User: The target is RsbW from Cyanobacteriota, possibly just one domain of it: MPLPQITPLQVPSSLDSLAKVLSWFDQLYQSFIPKSVWLRCQLALAEGFTNAVRHAHKGLSSDLQIDLEVTVLEQQVEIRIWDFGSPFDLMKQIKDLPTDIDHHSGGGRGLKLMRDIADYLSYEQEEDGRNCLLIVKQFSTDY

The starting design is an antibody Fv: VH: EVQLVESGGGLVQPGGSLRLSCAASGFTFGPYADVWVRQAPGKGLEWVAFIYNLNGATYYADTMKGRFTISRDNSKNTLYLQMNSLRAEDTAVYYCTREDLRRNLFDVWGQGTLVTVSS VL: DIQMTQSPSSLSASVGDRVTITCSASSSISYVYWYQQKPGKSPKPWIYRTSILKSGVPSRFSGSGSGTDFTLTISSLQPEDFATYYCQHYGAVTVTFGQGTKVEIK

Here is the predicted structure of the unmutated complex.
């Protein structure tokens, strides 16, 4: 059975879309992926999507769409989320997070979660003016 | 600035072996795949293989499987292509290039090294 | 595996002409990528994700398409656009190039 390689989704920039995004993500699950890895990727996706809604909401139309893309590979999951927010140095904020962040705080916890899950994390503006959040998670199939 | 420099090309007889190297300079490794692409004289581009830098997973074009092996030495920032059982059809300029996972684009290319397989 | 077929294989056009190069995939794909190669040089990234021009690419270039059919268009051909253009499918675990389209300037 051929693996889904690159799977897109487009949804309105609203937290109401989160349930659809997570349901769509779960349909991409492959049995060779450890379930614990998949659940951590889902958490990172949820946090990344929530950031996109907040960034896309700043000074932009409420009709704005968020593009997402998931790529499932034999030993790696890649999550891409595009937003239209102003350029923003999310990577500096993530890099500057304290190592001992308050677990009861909501503000920095989501950024820490993405940093702790991802093997690679970037947030950069592309040539079309959108920002792309890239979350890459590696895994071994030998579990 | 990232630069890629291929080496190891040359003349080899059919059935022979050759190992190509690609040295990276001016750079950090990140979420990349290292890639070999070849171009026979007067012909188009043909993908050979790539290796993901984060986990070392390798993928090959169907026509290359079993004869060519891609590998990487992270401590030397060097990509390799081991080519065995060479045939006249393998005559080409071999490029190393790098796929940036952020754009899925082969964004940095070496100048290429010529491999000639002649009987 | 996905096969990529470009048309035409070559063309000759005058400065100022509109040029269109097509790329057809054997089955539906999400994106196509374009590379420019001049004689004796390595390929350069040109257009990614179908329509996004790489930094430094002149605005006279555009890309479009969906499903199986994709195009690269040069709105007003310039002498420096003499090159071969390759389309590419990136499938995460496989990569396929079209055979190339050579653009010659009269």
């Amino acid at each position: 059975m051929p693996l889904p390689q690159i799977t897109p989704l487009q949804v309105p920039s609203s937290l109401d879309s989160l349930a659809k995004v997570l349901s769509w993500f779960d349909q991409l699950y492959q049995s060779f992926i450890p379930k614990s890895v998949w659940l951590r990727c889902q958490l990172a996706l949820a946090e990344g999507f929530t950031n996109a809604v907040r960034h896309a909401h700043k000074g932009l139309s409420s009709d704005l769409q968020i593009d997402l893309e998931v790529t499932v590979l034999e030993q790696q999951v890649e999550i891409r989320i595009w937003d239209f927010g102003s350029p923003f140095d999310l990577m500096k904020q993530i890099k500057d997070l304290p190592t001992d962040i308050d677990h009861h705080s909501g503000g920095g916890r989501g950024l820490k979660l993405m940093r702790d899950i991802a093997d690679y994390l970037s947030y950069e503006q592309e040539e079309d003016g959108r920002n792309c959040l890239l979350i890459v998670k590696q895994f071994s199939t030998d579990y | 600035e990232v630069q890629l420099v291929e080496s190891g090309g040359g003349l080899v007889q059919p059935g022979g072996s050759l190992r190509l190297s690609c040295a990276a300079s001016g750079f950090t490794f990140g979420p990349y795949a290292d890639v070999w692409v070849r171009q026979a004289p007067g012909k188009g581009l043909e993908w050979v293989a790539f290796i993901y830098n984060l986990n070392g997973a390798t993928y090959y074009a169907d026509t290359m499987k079993g004869r060519f092996t891609i590998s990487r030495d992270n401590s030397k920032n060097t990509l390799y292509l081991q080519m065995n059982s060479l045939r006249a059809e393998d005559t080409a300029v071999y490029y190393c290039t790098r796929e940036d996972l952020r754009r899925n684009l082969f964004d940095v290319w070496g100048q290429g090294t010529l491999v000639t397989v002649s009987s | 595996d996905i096969q990529m077929t470009q048309s035409p294989s070559s063309l000759s056009a005058s400065v100022g002409d509109r040029v269109t190069i097509t790329c057809s995939a054997s089955s539906s794909i999400s994106y196509v990528y374009w590379y420019q190669q001049k004689p004796g040089k390595s390929p350069k990234p040109w257009i990614y994700r179908t329509s996004i021009l790489k930094s430094g690419v002149p605005s006279r270039f555009s890309g479009s398409g969906s499903g199986t059919d994709f195009t690269l268009t040069i709105s007003s051909l310039q002498p420096e656009d003499f090159a071969t253009y390759y389309c590419q499918h990136y499938g995460a675990v496989t990569v396929t190039f079209g055979q190339g389209t050579k653009v010659e300037i009269k």

How does it sit?

Reply: The structures and changes in binding described here are all predicted, not measured. Numbering is sequential along each chain; H: and L: mark the antibody's heavy and light chains, and unprefixed residues belong to the target.

The heavy chain lies against the target's strands. H:Pro31 packs on Tyr120, CDR-H2 meets Leu73, Gln75 and Gln138, and the backbone of H:Leu101 hydrogen-bonds to Arg80. H:Arg102 and H:Arg103 form salt bridges with Glu124 and Glu127, respectively. The light chain surrounds the acidic loop at Glu127 with CDR-L2 and framework residue L:Tyr48, while L:Tyr31 hydrogen-bonds to Glu69 and CDR-L3 rests on Ile6.

User: Does the L:G91D design bind less or more avidly than the start?

Reply: More avidly, by prediction. In CDR-L3, glycine only grazes Gln5, whereas aspartate packs on Pro4. L:Tyr31 gains packing on Glu69 and L:Ala92 on Leu73, although L:Tyr90 leaves Ile6. No salt bridge appears, so the benefit may come from how the loop settles. This design becomes the incumbent, the best so far and the base for further swaps.

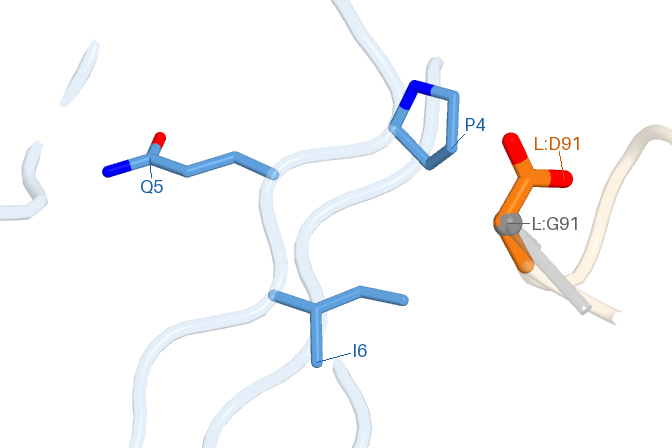
L:G91D near Pro4, Gln5 and Ile6, with the old side chain gray, the new one orange and target residues blue. In every panel, a dashed line is a polar contact in that particular model; the text follows the consensus of the predictions, so the two can differ.

User: Is H:N55L a stronger binder?

Reply: No, it's predicted to be weaker. Both side chains pack on Gln138 from CDR-H2, and H:Leu54 now joins in, but the light chain loses packing on Glu69 and Trp82. Leucine cannot hydrogen-bond through its side chain and may suit this glutamine-rich corner less well. Asparagine stays.

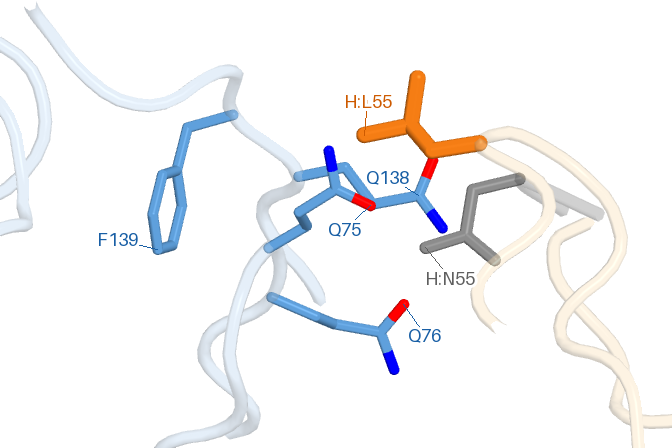
H:N55L with Gln75, Gln76 and Gln138.

User: How does binding shift, if at all, with L:D91W?

Reply: The prediction shifts sharply downward. Aspartate packs on Pro4, but with tryptophan the antibody has no reliable placement on the target. The large ring may simply not fit.

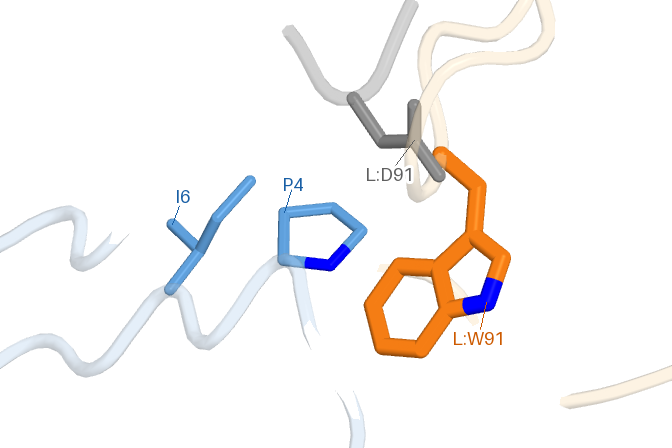
L:D91W, laid onto the incumbent's pose, beside Pro4 and Ile6.

User: Does H:Y32H + H:R102K + L:S30Y + L:D91G bind less or more avidly than the incumbent?

Reply: Far less avidly, as modelled. H:Lys102 keeps arginine's salt bridge and packing with Glu124, and neither residue at H:32 holds a steady contact. L:Tyr30 reaches Ile6 and Pro8, which serine does not, while L:Gly91 only brushes Leu3 and Pro4. L:Tyr48 loses its bond to the Glu127 backbone, and packing on Trp82 and Leu73 goes, despite gains elsewhere. No single swap can be blamed, and none is kept.

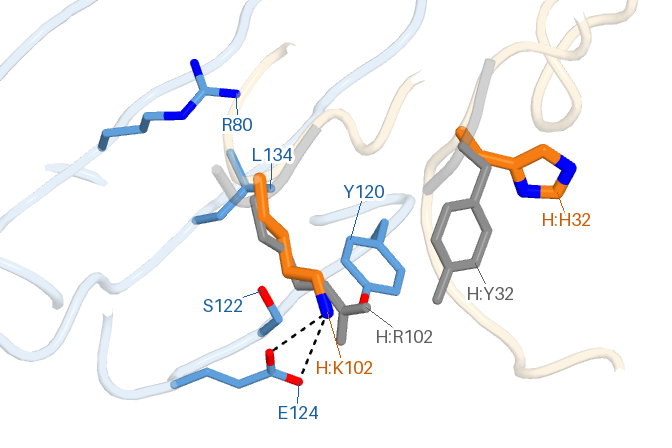
H:R102K and H:Y32H, with Arg80, Tyr120, Glu124 and Leu134.

User: Is H:N104D a stronger binder?

Reply: No, it's expected to be much weaker. This CDR-H3 asparagine lies just within reach of Arg80, so an acid might seem a natural partner, yet no convincing complex emerges. Repulsion from nearby Glu69 is possible, but the contacts don't settle it.

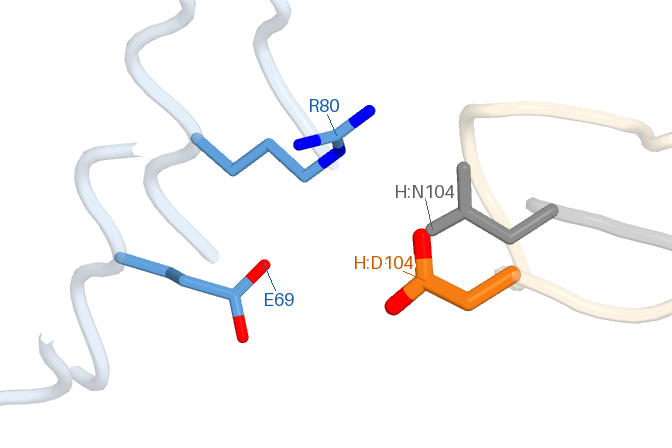
H:N104D with Glu69 and Arg80.

User: Which way does binding move with H:P31E?

Reply: Steeply downward, in the prediction. The incumbent's CDR-H1 proline packs on Tyr120 and Leu134; glutamate scarcely reaches Tyr120. New contacts from H:Arg102 to Arg80 and Cys132 don't compensate. A flexible, charged side chain is probably a poor cover for this hydrophobic patch.

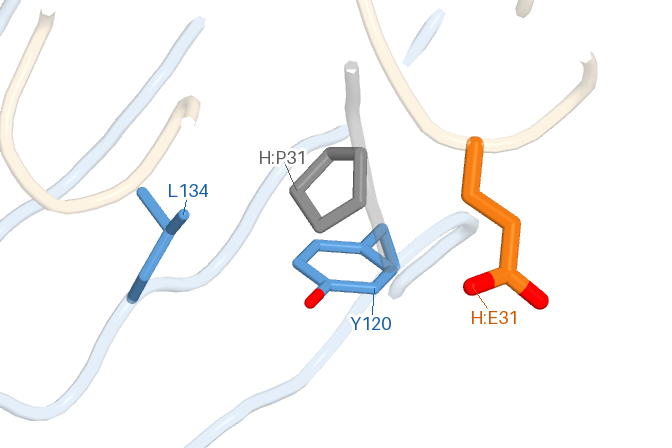
H:P31E beside Tyr120 and Leu134.

User: Does L:D91E bind less or more avidly?

Reply: Far less avidly, by prediction. Aspartate's fit against Pro4 gives way to an uncertain placement of the whole antibody. The charge is unchanged and the side chain only one carbon longer, which suggests that shape matters here.

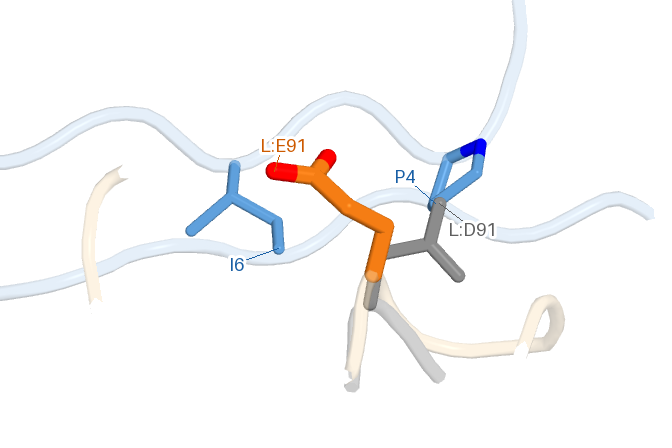
L:D91E beside Pro4 and Ile6.

User: Is L:D91V a stronger binder?

Reply: No, it's modelled as much weaker, with no dependable pose. Valine might seem a better partner for Pro4 than aspartate, but it branches next to the backbone and may strain the loop. The incumbent keeps aspartate.

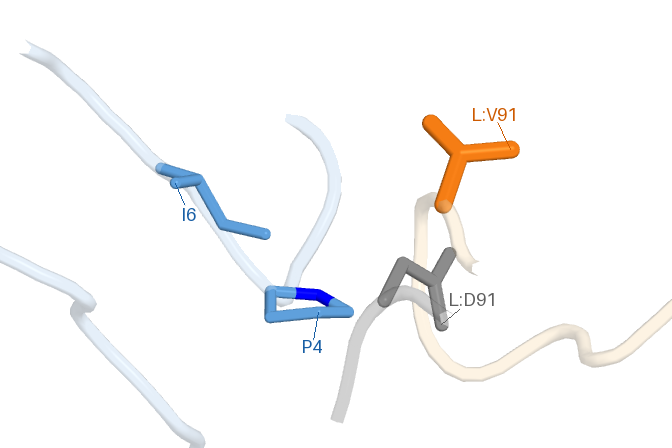
L:D91V beside Pro4 and Ile6.

User: How does binding shift with H:A57V + H:R102H + H:D107Y + L:D91G?

Reply: It's predicted to shift downward. H:His102 gives up the Glu124 salt bridge for hydrogen bonds to Arg80, Ser122 and Cys132, and packs on Glu124, Glu126, Cys132 and Leu134. H:Val57 newly grazes Gln75, H:107 remains without steady contact, and L:Gly91 only skims Pro4 and Ile6. Light-chain packing on Glu69 and Leu73 is lost. A richer set of contacts at one position doesn't guarantee a better design, and the incumbent stands.

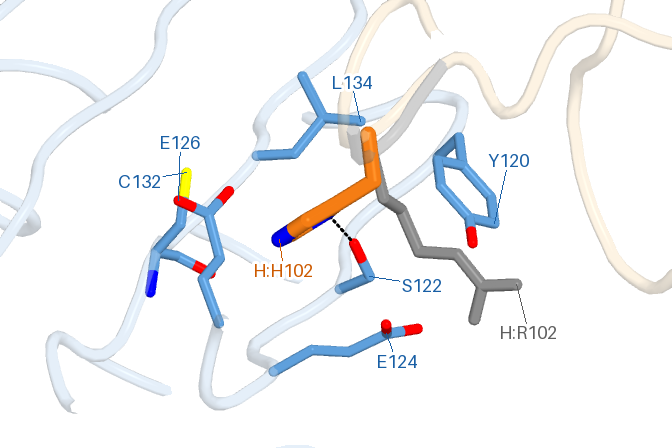
H:R102H among Ser122, Glu124, Glu126, Cys132 and Leu134.

User: Does H:Y52I + H:N53S + H:N104G + L:V93T bind less or more avidly?

Reply: Much less avidly, as computed, and its position on the target is unresolved. In the incumbent, H:Tyr52 packs on Leu73 and L:Val93 on Pro4, H:Asn104 grazes Arg80, and H:Asn53 has no steady partner. Removing an aromatic ring, adding polarity beside Pro4 or loosening CDR-H3 with glycine could each contribute.

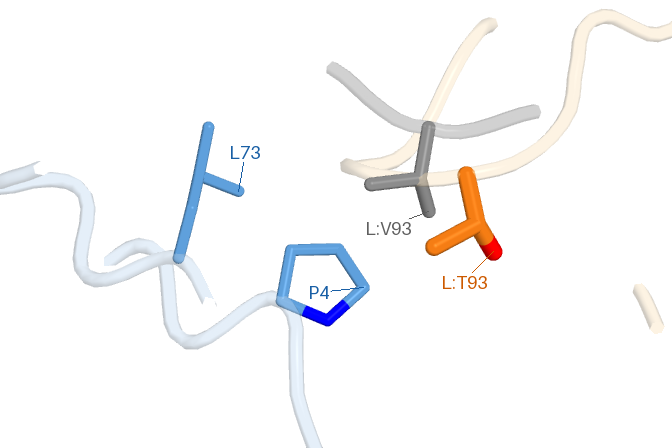
L:V93T, laid onto the incumbent's pose, near Pro4 and Leu73.

User: Is H:F29L + L:I52N + L:S55N + L:A92V a stronger binder?

Reply: No, the prediction is far weaker, without a trustworthy pose. Two swaps alter the grip on the acidic loop, where L:Ile52 packs on Glu127 and Asp128 and L:Ser55 hydrogen-bonds to Glu127. Another enlarges L:Ala92 against Leu73. H:Phe29 has no steady target contact but may support its own loop. Their effects can't be separated.

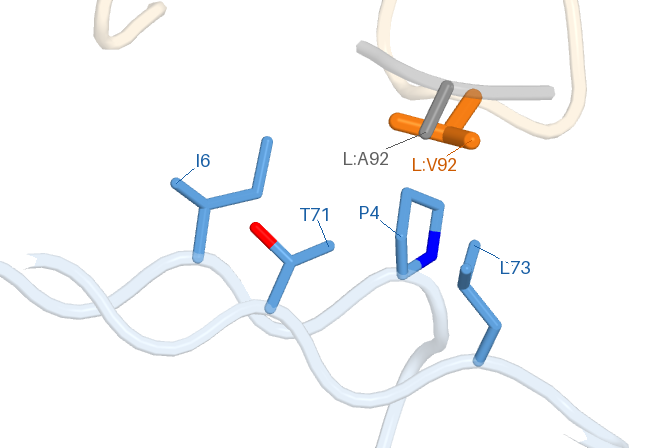
L:A92V with Pro4, Ile6, Thr71 and Leu73.

User: How does binding shift with H:L101W + H:R102F + H:R103P + L:Y31F?

Reply: Far downward, by prediction, and no clear binding arrangement remains. The incumbent's H:Leu101 bonds to Arg80 through its backbone, both arginines pair with Glu124, and H:Arg103 also holds Glu127 and the Gln125 backbone. The swaps remove both charges, add bulk and delete the L:Tyr31 hydroxyl that can bond to Glu69. Losing so many polar partners plausibly explains the result.

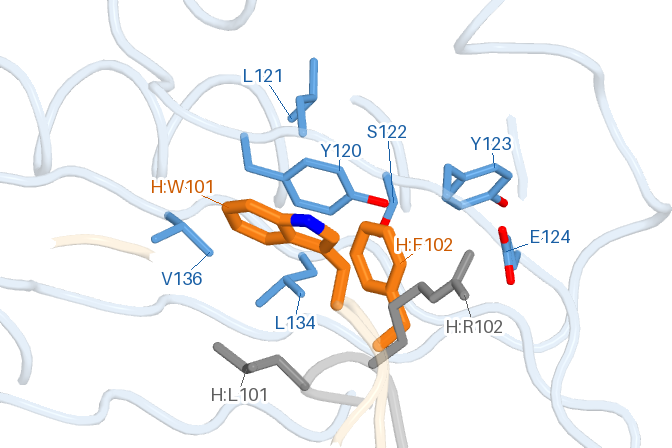
H:R102F and H:L101W, laid onto the incumbent's pose, near Tyr120, Ser122, Glu124 and Leu134.

User: Does H:P31S bind less or more avidly?

Reply: Far less avidly, in the model. Serine makes no steady contact where proline packs on Tyr120 and Leu134, and L:Tyr31 loses its packing on Glu69. Since a small neutral residue fares badly just as glutamate does, proline's nonpolar ring or its rigidity is probably what counts.

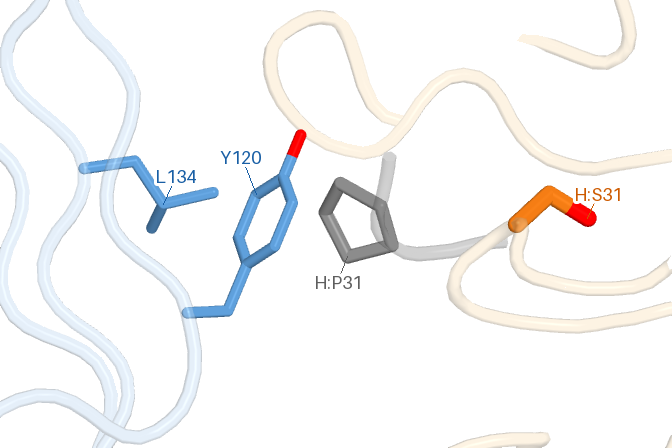
H:P31S beside Tyr120 and Leu134.

User: Is H:A33S + H:R102P + L:S30Y + L:D91G a stronger binder?

Reply: Yes, it's predicted to be stronger. H:Pro102 gives up the Glu124 salt bridge, packs on Tyr120 and Leu134, and bonds to Arg80 through its backbone. L:Tyr30 adds packing on Ile6 and Pro8, L:Gly91 only brushes Pro4, and H:33 has no steady contact either way. CDR-H2 gains contacts with Asp119, Gln138 and Gln75, while the light chain sheds packing on Trp82, Leu73 and Pro4.

The same light-chain swaps appear in the much poorer design with H:Y32H + H:R102K, so the difference lies in the heavy chain. Proline may stiffen CDR-H3 while covering the hydrophobic patch, but no design isolates it. All four swaps carry forward in the new incumbent.

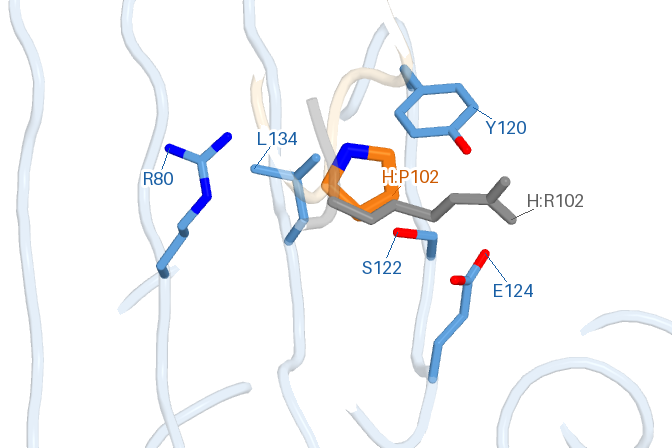
H:R102P with Arg80, Tyr120, Glu124 and Leu134.

User: How does binding shift with H:L101P + H:P102A + H:R103G + L:R49G?

Reply: The predicted shift is sharply downward, with no credible pose. H:Leu101 and H:Pro102 both bond to Arg80 and cover Tyr120 and Leu134 in the incumbent. H:Arg103 pairs with Glu124 and Glu127, and L:Arg49 with Glu126. Removing L:Arg49 might ease repulsion from Arg80, but together these swaps strip away salt bridges and reshape the central packing.

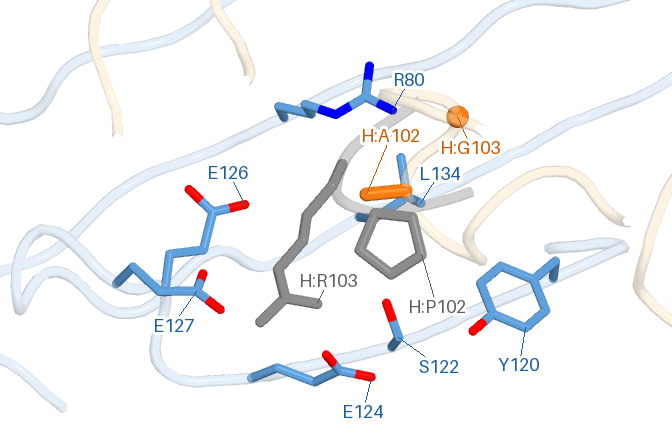
H:P102A and H:R103G, laid onto the incumbent's pose, near Arg80, Tyr120, Glu124, Glu127 and Leu134.

User: Does H:R103Y bind less or more avidly than the incumbent?

Reply: Far less avidly, by prediction, and the antibody finds no settled position. Arginine bridges Glu124 and Glu127, and neutral tyrosine can replace neither salt bridge. As a lone swap, this points to a need for arginine's charge and reach.

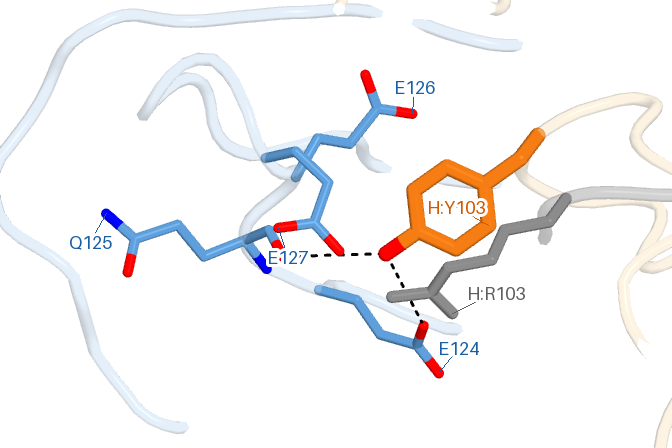
H:R103Y with Glu124, Gln125, Glu126 and Glu127.

User: Which design is best overall, and what does this target want?

Reply: The best differs from the start by H:A33S + H:R102P + L:S30Y, with L:91 back at glycine. It is predicted to bind far better than the start, through a confidently modelled interface.

Its sequence is: VH: EVQLVESGGGLVQPGGSLRLSCAASGFTFGPYSDVWVRQAPGKGLEWVAFIYNLNGATYYADTMKGRFTISRDNSKNTLYLQMNSLRAEDTAVYYCTREDLPRNLFDVWGQGTLVTVSS VL: DIQMTQSPSSLSASVGDRVTITCSASSSIYYVYWYQQKPGKSPKPWIYRTSILKSGVPSRFSGSGSGTDFTLTISSLQPEDFATYYCQHYGAVTVTFGQGTKVEIK

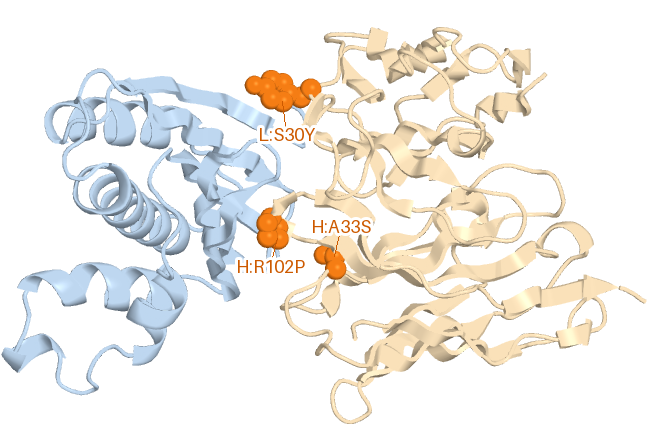
The whole final complex, with the target pale blue, the binder pale orange and side chains that differ from the start as orange spheres.

The predictions favor nonpolar cover for Tyr120 and Leu134, from H:Pro31, H:Leu101 and H:Pro102, with CDR-H3 hydrogen-bonding to Arg80. They favor positive partners for Glu124, Glu126 and Glu127, supplied by H:Arg103, L:Arg49 and L:Lys54, with hydrogen bonds from L:Tyr48 and L:Ser55. Lone swaps support H:Pro31 and H:Arg103 most directly, whereas the charge at H:102 can be spared.

At the edges, the favored design offers asparagines at H:53 and H:55 to Gln138 and Gln75, L:Tyr31 to Glu69, and the L:Tyr30 ring to Ile6 and Pro8. The predictions argue against polar replacements for H:Pro31, leucine at H:55, losing the charge at H:103 and aspartate at H:104. At L:91 they allow glycine or aspartate, and disfavor the longer, branched or bulky side chains tried.